# Substitutions in a minibinder against an Actinomycetes translation initiation inhibitor

The target is a translation initiation inhibitor from Actinomycetes.

Target sequence: MFLARVGIMSSDHPYSPAKRAGNHIYVSGALSVDHDYQPVSGRKEAVDAALERMRERLATEGGELRDVVKLTYFVTDITLREECNEQFREHFMDNRPARSFVEASALPYGASVEIDAIAVVE

Starting binder sequence: NLTATEVYEEIRELFRELVELLFFLHDGKPSPDKKKEVKEKIKILKEILRELIEMYEELEEQDPGASNPEYDREVAYIAKVINQ

Predicted structure:
């Protein structure tokens, strides 16, 4: 109904924010940025922003945080691990997904945190 | 007559388009003319989503026995995102 008014014109981007394959959802790395892609400062604030951007992408395919089974965190400061652990305690204690956690020398847009995810629905 | 489920499905499809447009706008390197076009589409799409969310809520109120808690959570989350 309303799709005809807007049109779907996303073919110029080389990859998807999220991709569903059967009951699996693969979420592209989401950065600690706001919706204008400006980096979010602060330790907890950046960790929270990255998770929120990932959650938005996940939701496009009908996934929720409870459906997440694997997360990979990329950070520019390895000491952010404690803030990431606090985030896990806040959001994931009911299902406790598997996690990789690594430091990178840089992330796009000057972000300090990037999170990718795999979720399973149904 | 649309059902709450049909409206939910439309909401999710348009939300997918919104996320794709935001992603393209900042990562896709659009020309200045394309960037302006995409920004206008984003504005229109958010307004349509607000209308659909209101419609979903009205349909749920009219037939509470047919409610789907998962859809309710997803619609509430999408509403939160687009009103930021």
């Amino acid at each position: 109904m309303f799709l005809a008014r807007v049109g779907i014109m996303s073919s110029d981007h080389p990859y998807s924010p999220a991709k569903r394959a059967g009951n699996h959802i693969y979420v592209s790395g989401a950065l600690s940025v706001d919706h204008d892609y400006q980096p979010v400062s602060g330790r907890k604030e950046a960790v929270d922003a990255a998770l929120e951007r990932m959650r938005e992408r996940l939701a496009t395919e009908g996934g929720e945080l409870r459906d997440v089974v694997k997360l990979t965190y990329f950070v520019t400061d390895i000491t952010l691990r404690e803030e990431c652990n606090e985030q896990f305690r806040e959001h994931f204690m009911d299902n406790r997904p598997a996690r990789s956690f690594v430091e990178a020398s840089a992330l796009p847009y000057g972000a300090s945190v990037e999170i990718d995810a795999i979720a399973v629905v149904e | 007559n649309l059902t709450a489920t049909e409206v939910y499905e439309e909401i999710r499809e348009l939300f997918r388009e919104l996320v794709e447009l935001l992603f393209f706008l900042h990562d896709g390197k659009p020309s200045p003319d394309k960037k302006k076009e995409v920004k206008e589409k984003i504005k229109i799409l958010k307004e349509i989503l607000r209308e659909l969310i209101e419609m979903y809520e009205e349909l749920e109120e009219q037939d509470p026995g047919a409610s789907n808690p998962e859809y309710d959570r997803e619609v509430a989350y999408i509403a939160k995102v687009i009103n930021q």

All structures and binding effects described here are computed, and none has been measured.

## Round 1

The binder receives three substitutions: F to S at position 23, R to Q at 73 and E to T at 74. Originally, F23 rests against target H13, Y15 and P17, R73 forms a salt bridge with target E64, and E74 touches target G62.

Predicted affinity decreases, so the starting design remains the parent. S23 hydrogen-bonds to target H13 and Q73 to target R66, while T74 only grazes the target. Lost packing or the lost salt bridge may be responsible.

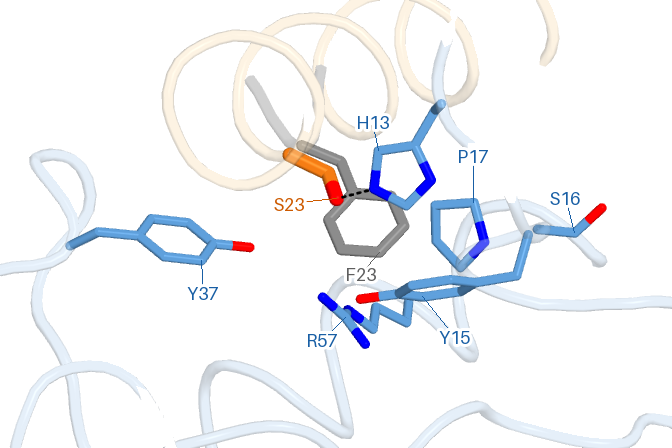
F to S at position 23, with the old side chain gray, the new one orange and target residues, including H13, Y15 and P17, blue. These views use one predicted model apiece and draw its polar contacts as dashes; a bond that most other predictions lack is treated as absent in the text.

## Round 2

The substitution is Y to V at position 77, in helix 3. The tyrosine lies along target E52, R55, E56 and A59, hydrogen-bonding to E52 and the E56 backbone.

This is expected to reduce affinity and is dropped. No reliable binding geometry emerges, but valine is plausibly too short to cover this target helix.

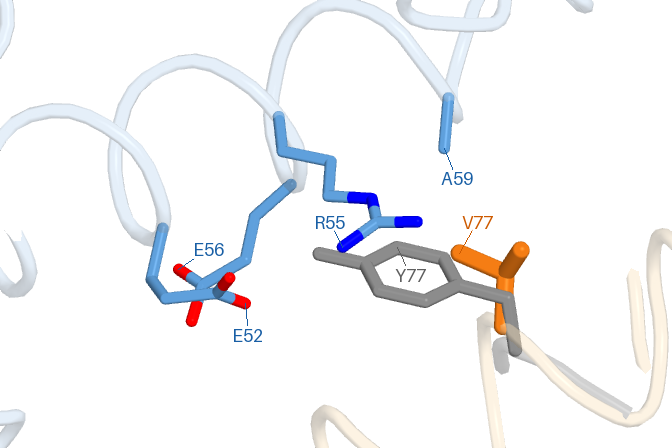
Y to V at position 77, with target E52, R55, E56 and A59.

## Round 3

This round combines F to L at position 24, H to R at 26 and Y to I at 77. In the parent, F24 touches target D12, H26 meets target D36, Y37 and Y109, and Y77 covers the target helix around E56.

The predicted effect is strongly negative, and the parent stays. The complex is too uncertain to assign contacts. Removing the ring at 77 may contribute, although no substitution is isolated.

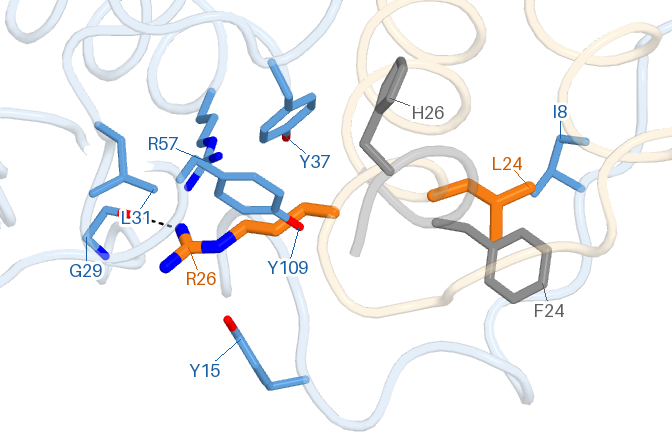
H to R at position 26 and F to L at 24, with target Y15, Y37 and Y109.

## Round 4

Y to Q at position 77 replaces the ring lying on target E52, R55, E56 and A59.

Predicted affinity decreases, and tyrosine is retained. The binder cannot be placed with confidence. Glutamine can form hydrogen bonds, so the missing feature is probably the broad aromatic surface.

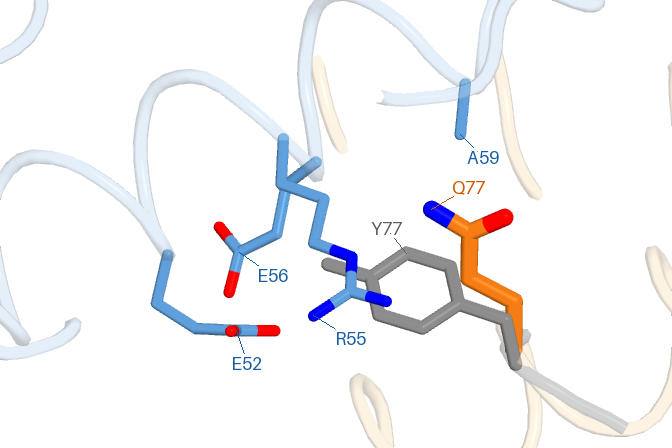
Y to Q at position 77, with target E52, R55, E56 and A59.

## Round 5

In helix 1, L to Y at position 14 alters a residue touching target L3.

Predicted affinity is essentially unchanged, and the parent is kept. Y14 contacts target F2 and L3 and hydrogen-bonds to their backbone, with no evident net benefit.

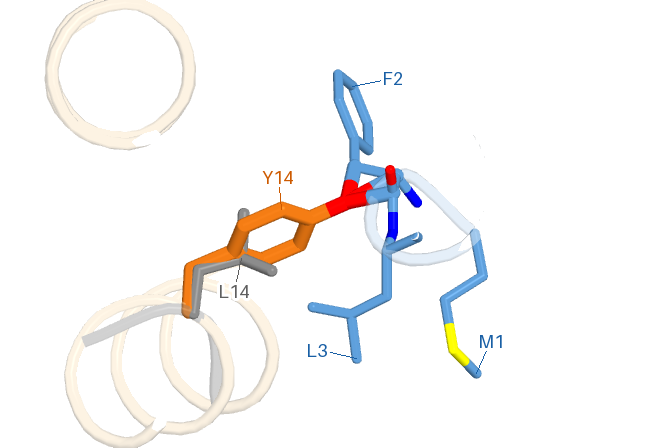
L to Y at position 14, with target M1, F2 and L3.

## Round 6

V to Q at position 19 accompanies K to F at 34. V19 sits against target P17 and T60, whereas K34, in helix 2, only brushes target M9.

The pair is expected to reduce affinity sharply and is discarded. No dependable model of the complex results. A longer, polar side chain may fit poorly at 19, though F34 could also contribute.

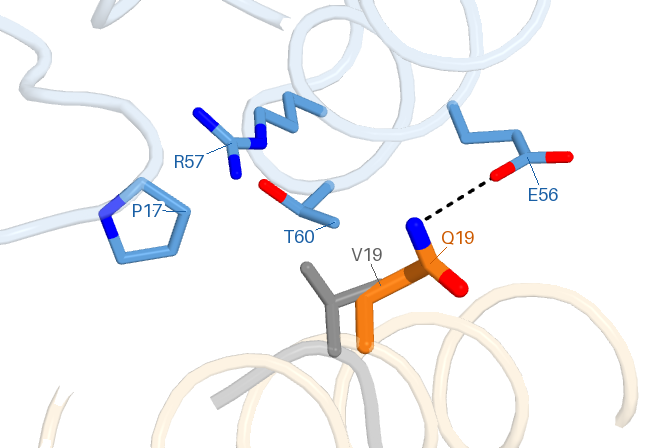
V to Q at position 19, with target P17 and T60.

## Round 7

Helix 1 takes R to H at position 12, R to Y at 16 and F to Y at 23. Both arginines contact target T60 and E61, with R16 forming a salt bridge to E61. F23 lies on target H13, Y15 and P17.

Predicted affinity decreases greatly, leaving the parent in place. The new contacts are uncertain. Losing positive charge beside target E61 is one possible cause.

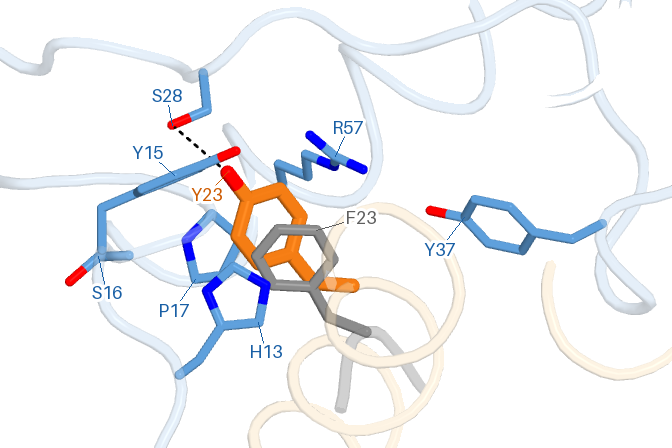
F to Y at position 23, with target H13, Y15 and P17.

## Round 8

L to G at position 14 removes the side chain that touches target L3.

The predicted effect is strongly positive, and this variant becomes the parent. G14 hardly reaches L3. Nearby, binder R12 gains a hydrogen bond to the target T60 backbone, and binder F15 reaches target E56. Helix 1 may settle differently, but the contacts do not clearly explain so large a gain.

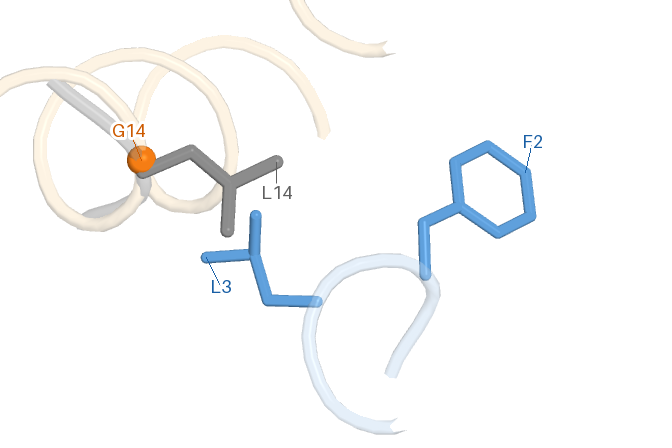
L to G at position 14, with target F2 and L3.

## Round 9

The substitution is V to E at position 19, where valine contacts target P17 and T60.

A large decrease in predicted affinity follows, so valine stays. Although the bound arrangement is unresolved, the result agrees with round 6 in suggesting that this site prefers a compact, nonpolar side chain.

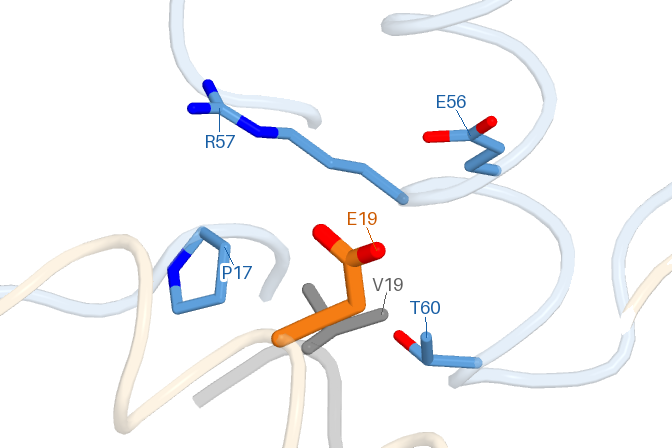
V to E at position 19, with target P17, E56, R57 and T60.

## Round 10

L to R at position 22 is paired with E to R at 70. L22 makes only marginal contact with target Y37, as does E70 with target E64.

The pair is expected to enhance affinity, and both enter the parent. R22 leans on target H35. R70 forms salt bridges with target E64 and D67 and a hydrogen bond to the G62 backbone. Charge reversal beside this acidic patch is a likely benefit, though it is not tested alone.

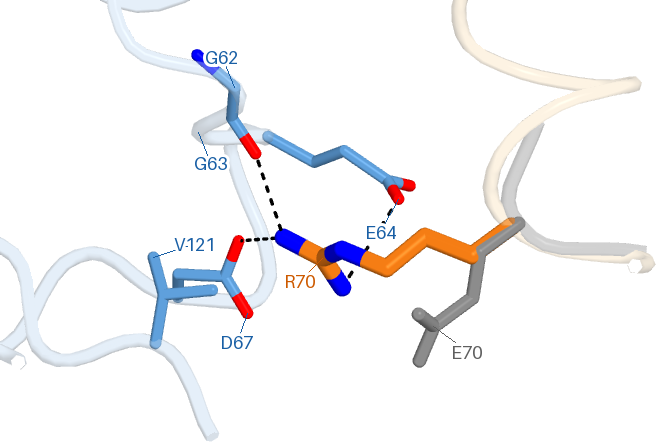
E to R at position 70, with target G62, E64 and D67.

## Round 11

The substitutions are L to S at position 21 and R to Y at 22. L21 skims target I8 and S10, and R22 contacts target H35.

The predicted effect is neutral, and neither is kept. S21 has no persistent target contact, while Y22 still meets H35, suggesting that position 22 need not be charged.

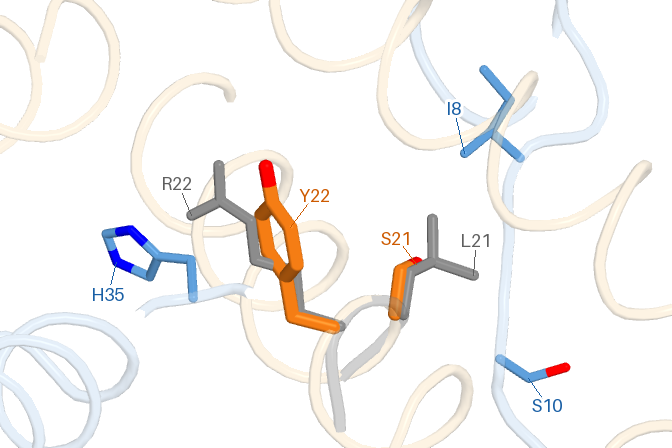
R to Y at position 22 and L to S at 21, with target I8, S10 and H35.

## Round 12

In helix 2, I to L at position 48 changes a residue resting on target V6.

Predicted affinity holds steady, and the parent stands. L48 only grazes target F2 and V6, so close packing here seems to matter little.

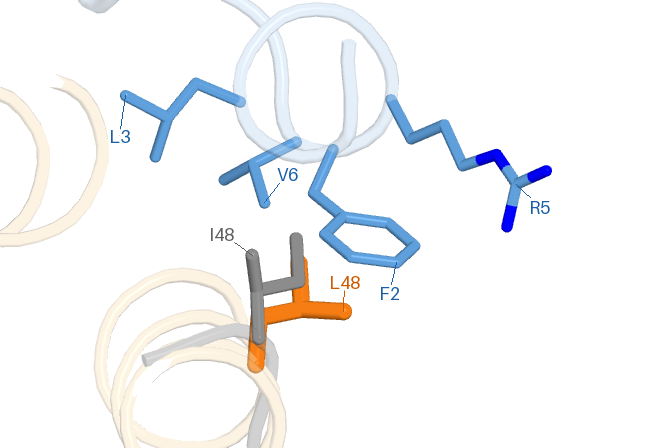
I to L at position 48, with target F2 and V6.

## Round 13

This round combines K to P at position 36, I to L at 48 and Y to F at 77. K36 has no lasting target contact, I48 touches target V6, and Y77 hydrogen-bonds to target E52 and the E56 backbone.

No appreciable change in affinity is predicted, and none is adopted. P36 stays off the interface, and L48 meets target F2, L3 and V6. F77 keeps the ring's packing without the hydrogen bonds. The hydroxyl appears dispensable, although a new salt bridge from binder K80 to target E52 may compensate.

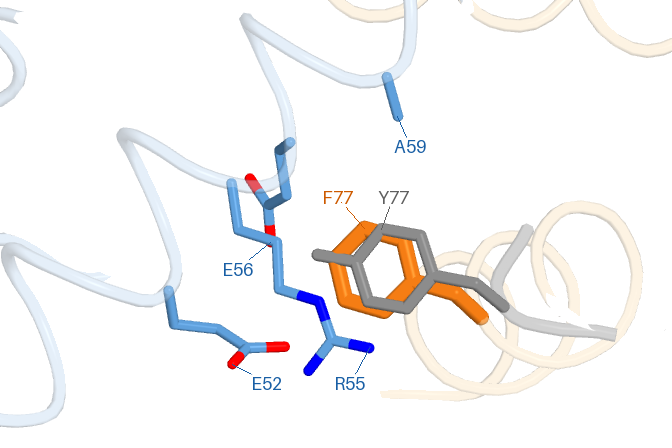
Y to F at position 77, with target E52, R55, E56 and A59.

## Round 14

I to L at position 48 now accompanies Q to M at 84. I48 contacts target V6, and the terminal Q84 lightly touches target H35.

Predicted affinity stays level, so the parent is retained. L48 shifts to target F2 and L3, and M84 makes no stable contact. Either hydrophobic isomer seems adequate at 48.

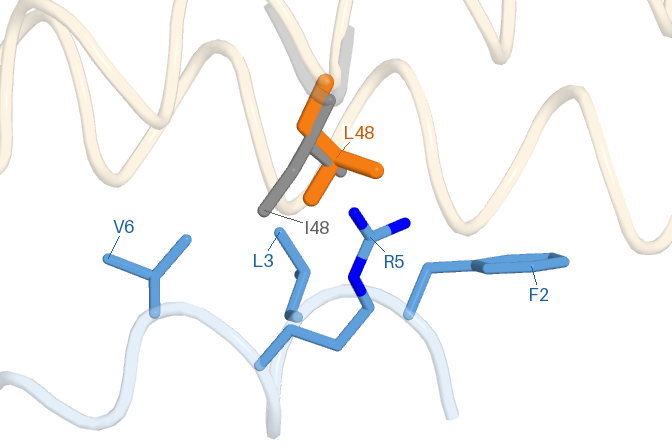
I to L at position 48, with target F2, L3 and V6.

## Round 15

The substitutions are F to M at position 23, K to S at 29 and E to V at 74. F23 contacts target H13, Y15, P17 and Y37, and loop residue K29 has no regular target partner. E74 touches target G62, close to the similarly charged target E64.

Predicted affinity increases, and all three are carried forward. M23 keeps the H13, Y15 and P17 contacts, S29 remains off the interface, and V74 rests on G62 and E64. Relief of repulsion at 74 and methionine's flexible fit may both help, but their effects cannot be separated.

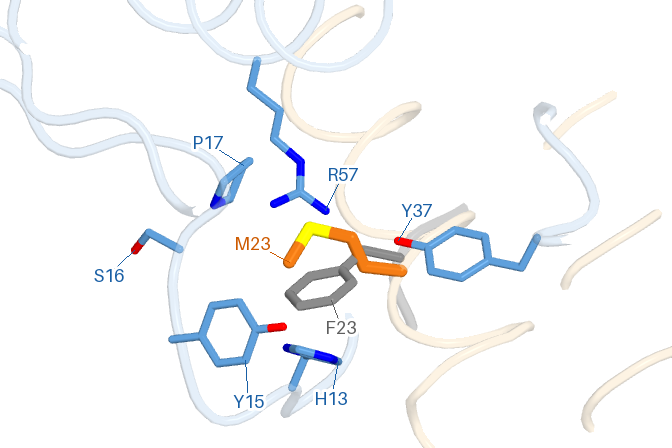
F to M at position 23, with target H13, Y15, P17 and Y37.

## Round 16

K to R at position 41 joins Y to F at 77. K41 touches target I8, and Y77 lies on the target helix, hydrogen-bonded to E52.

Affinity is expected to remain about the same, and the parent is unchanged. R41 contacts target M9, while F77 preserves the helix packing, again suggesting that the ring matters most.

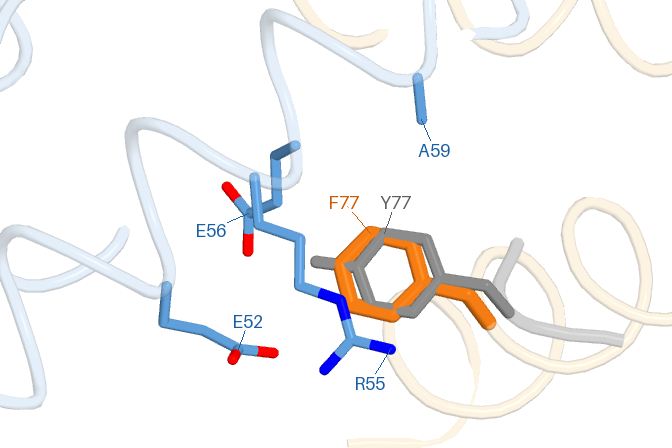
Y to F at position 77, with target E52, R55, E56 and A59.

## Round 17

F to E at position 24 is combined with Y to F at 77. In this parent, F24 only brushes target D12 and H13, and Y77 covers target E52, R55, E56 and A59.

The predicted effect is negligible, and neither is retained. F77 keeps its packing, and binder K80 pairs with target E52. E24 sits near the negative charge of target D12, perhaps tolerated because the position is peripheral.

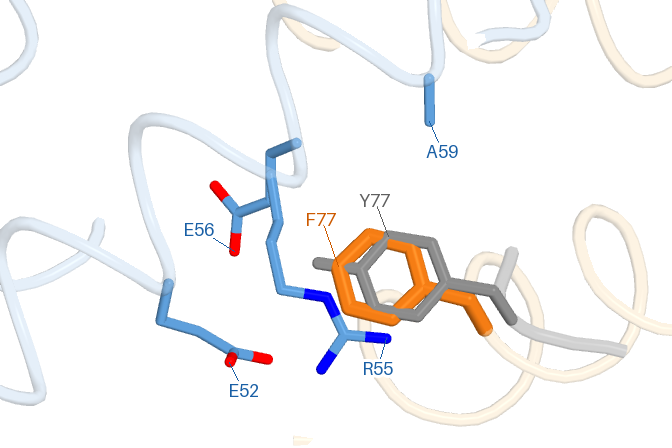
Y to F at position 77, with target E52, R55, E56 and A59.

## What the predictions favor

The best design comes from round 15, and its predicted affinity is far above that of the start. It carries L to G at position 14, L to R at 22, F to M at 23, K to S at 29, E to R at 70 and E to V at 74.

Final binder sequence: NLTATEVYEEIREGFRELVELRMFLHDGSPSPDKKKEVKEKIKILKEILRELIEMYEELEEQDPGASNPRYDRVVAYIAKVINQ

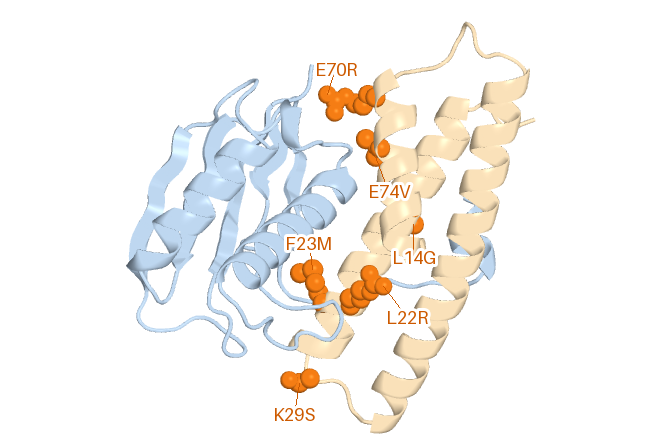
The final complex, with the target pale blue, the binder pale orange and side chains that differ from the start as orange spheres.

Binder helices 1 and 3 carry most of the modelled interface. In helix 1, the predictions favor glycine at 14, compact nonpolar valine at 19 against target P17 and T60, and probably a hydrophobic residue such as methionine at 23. Binder R12 and R16 pair with target E61, while binder H26 and D27 hydrogen-bond to target loops.

In helix 3, they favor an aromatic ring at 77, either tyrosine or phenylalanine. Near target E64 and D67, the favored combination is arginine at 70 and 73 with uncharged valine at 74, although each is tested only alongside other substitutions. The changes to avoid are a longer polar or acidic residue at 19, loss of the ring at 77 and, less certainly, removal of the arginines facing the target's acidic residues.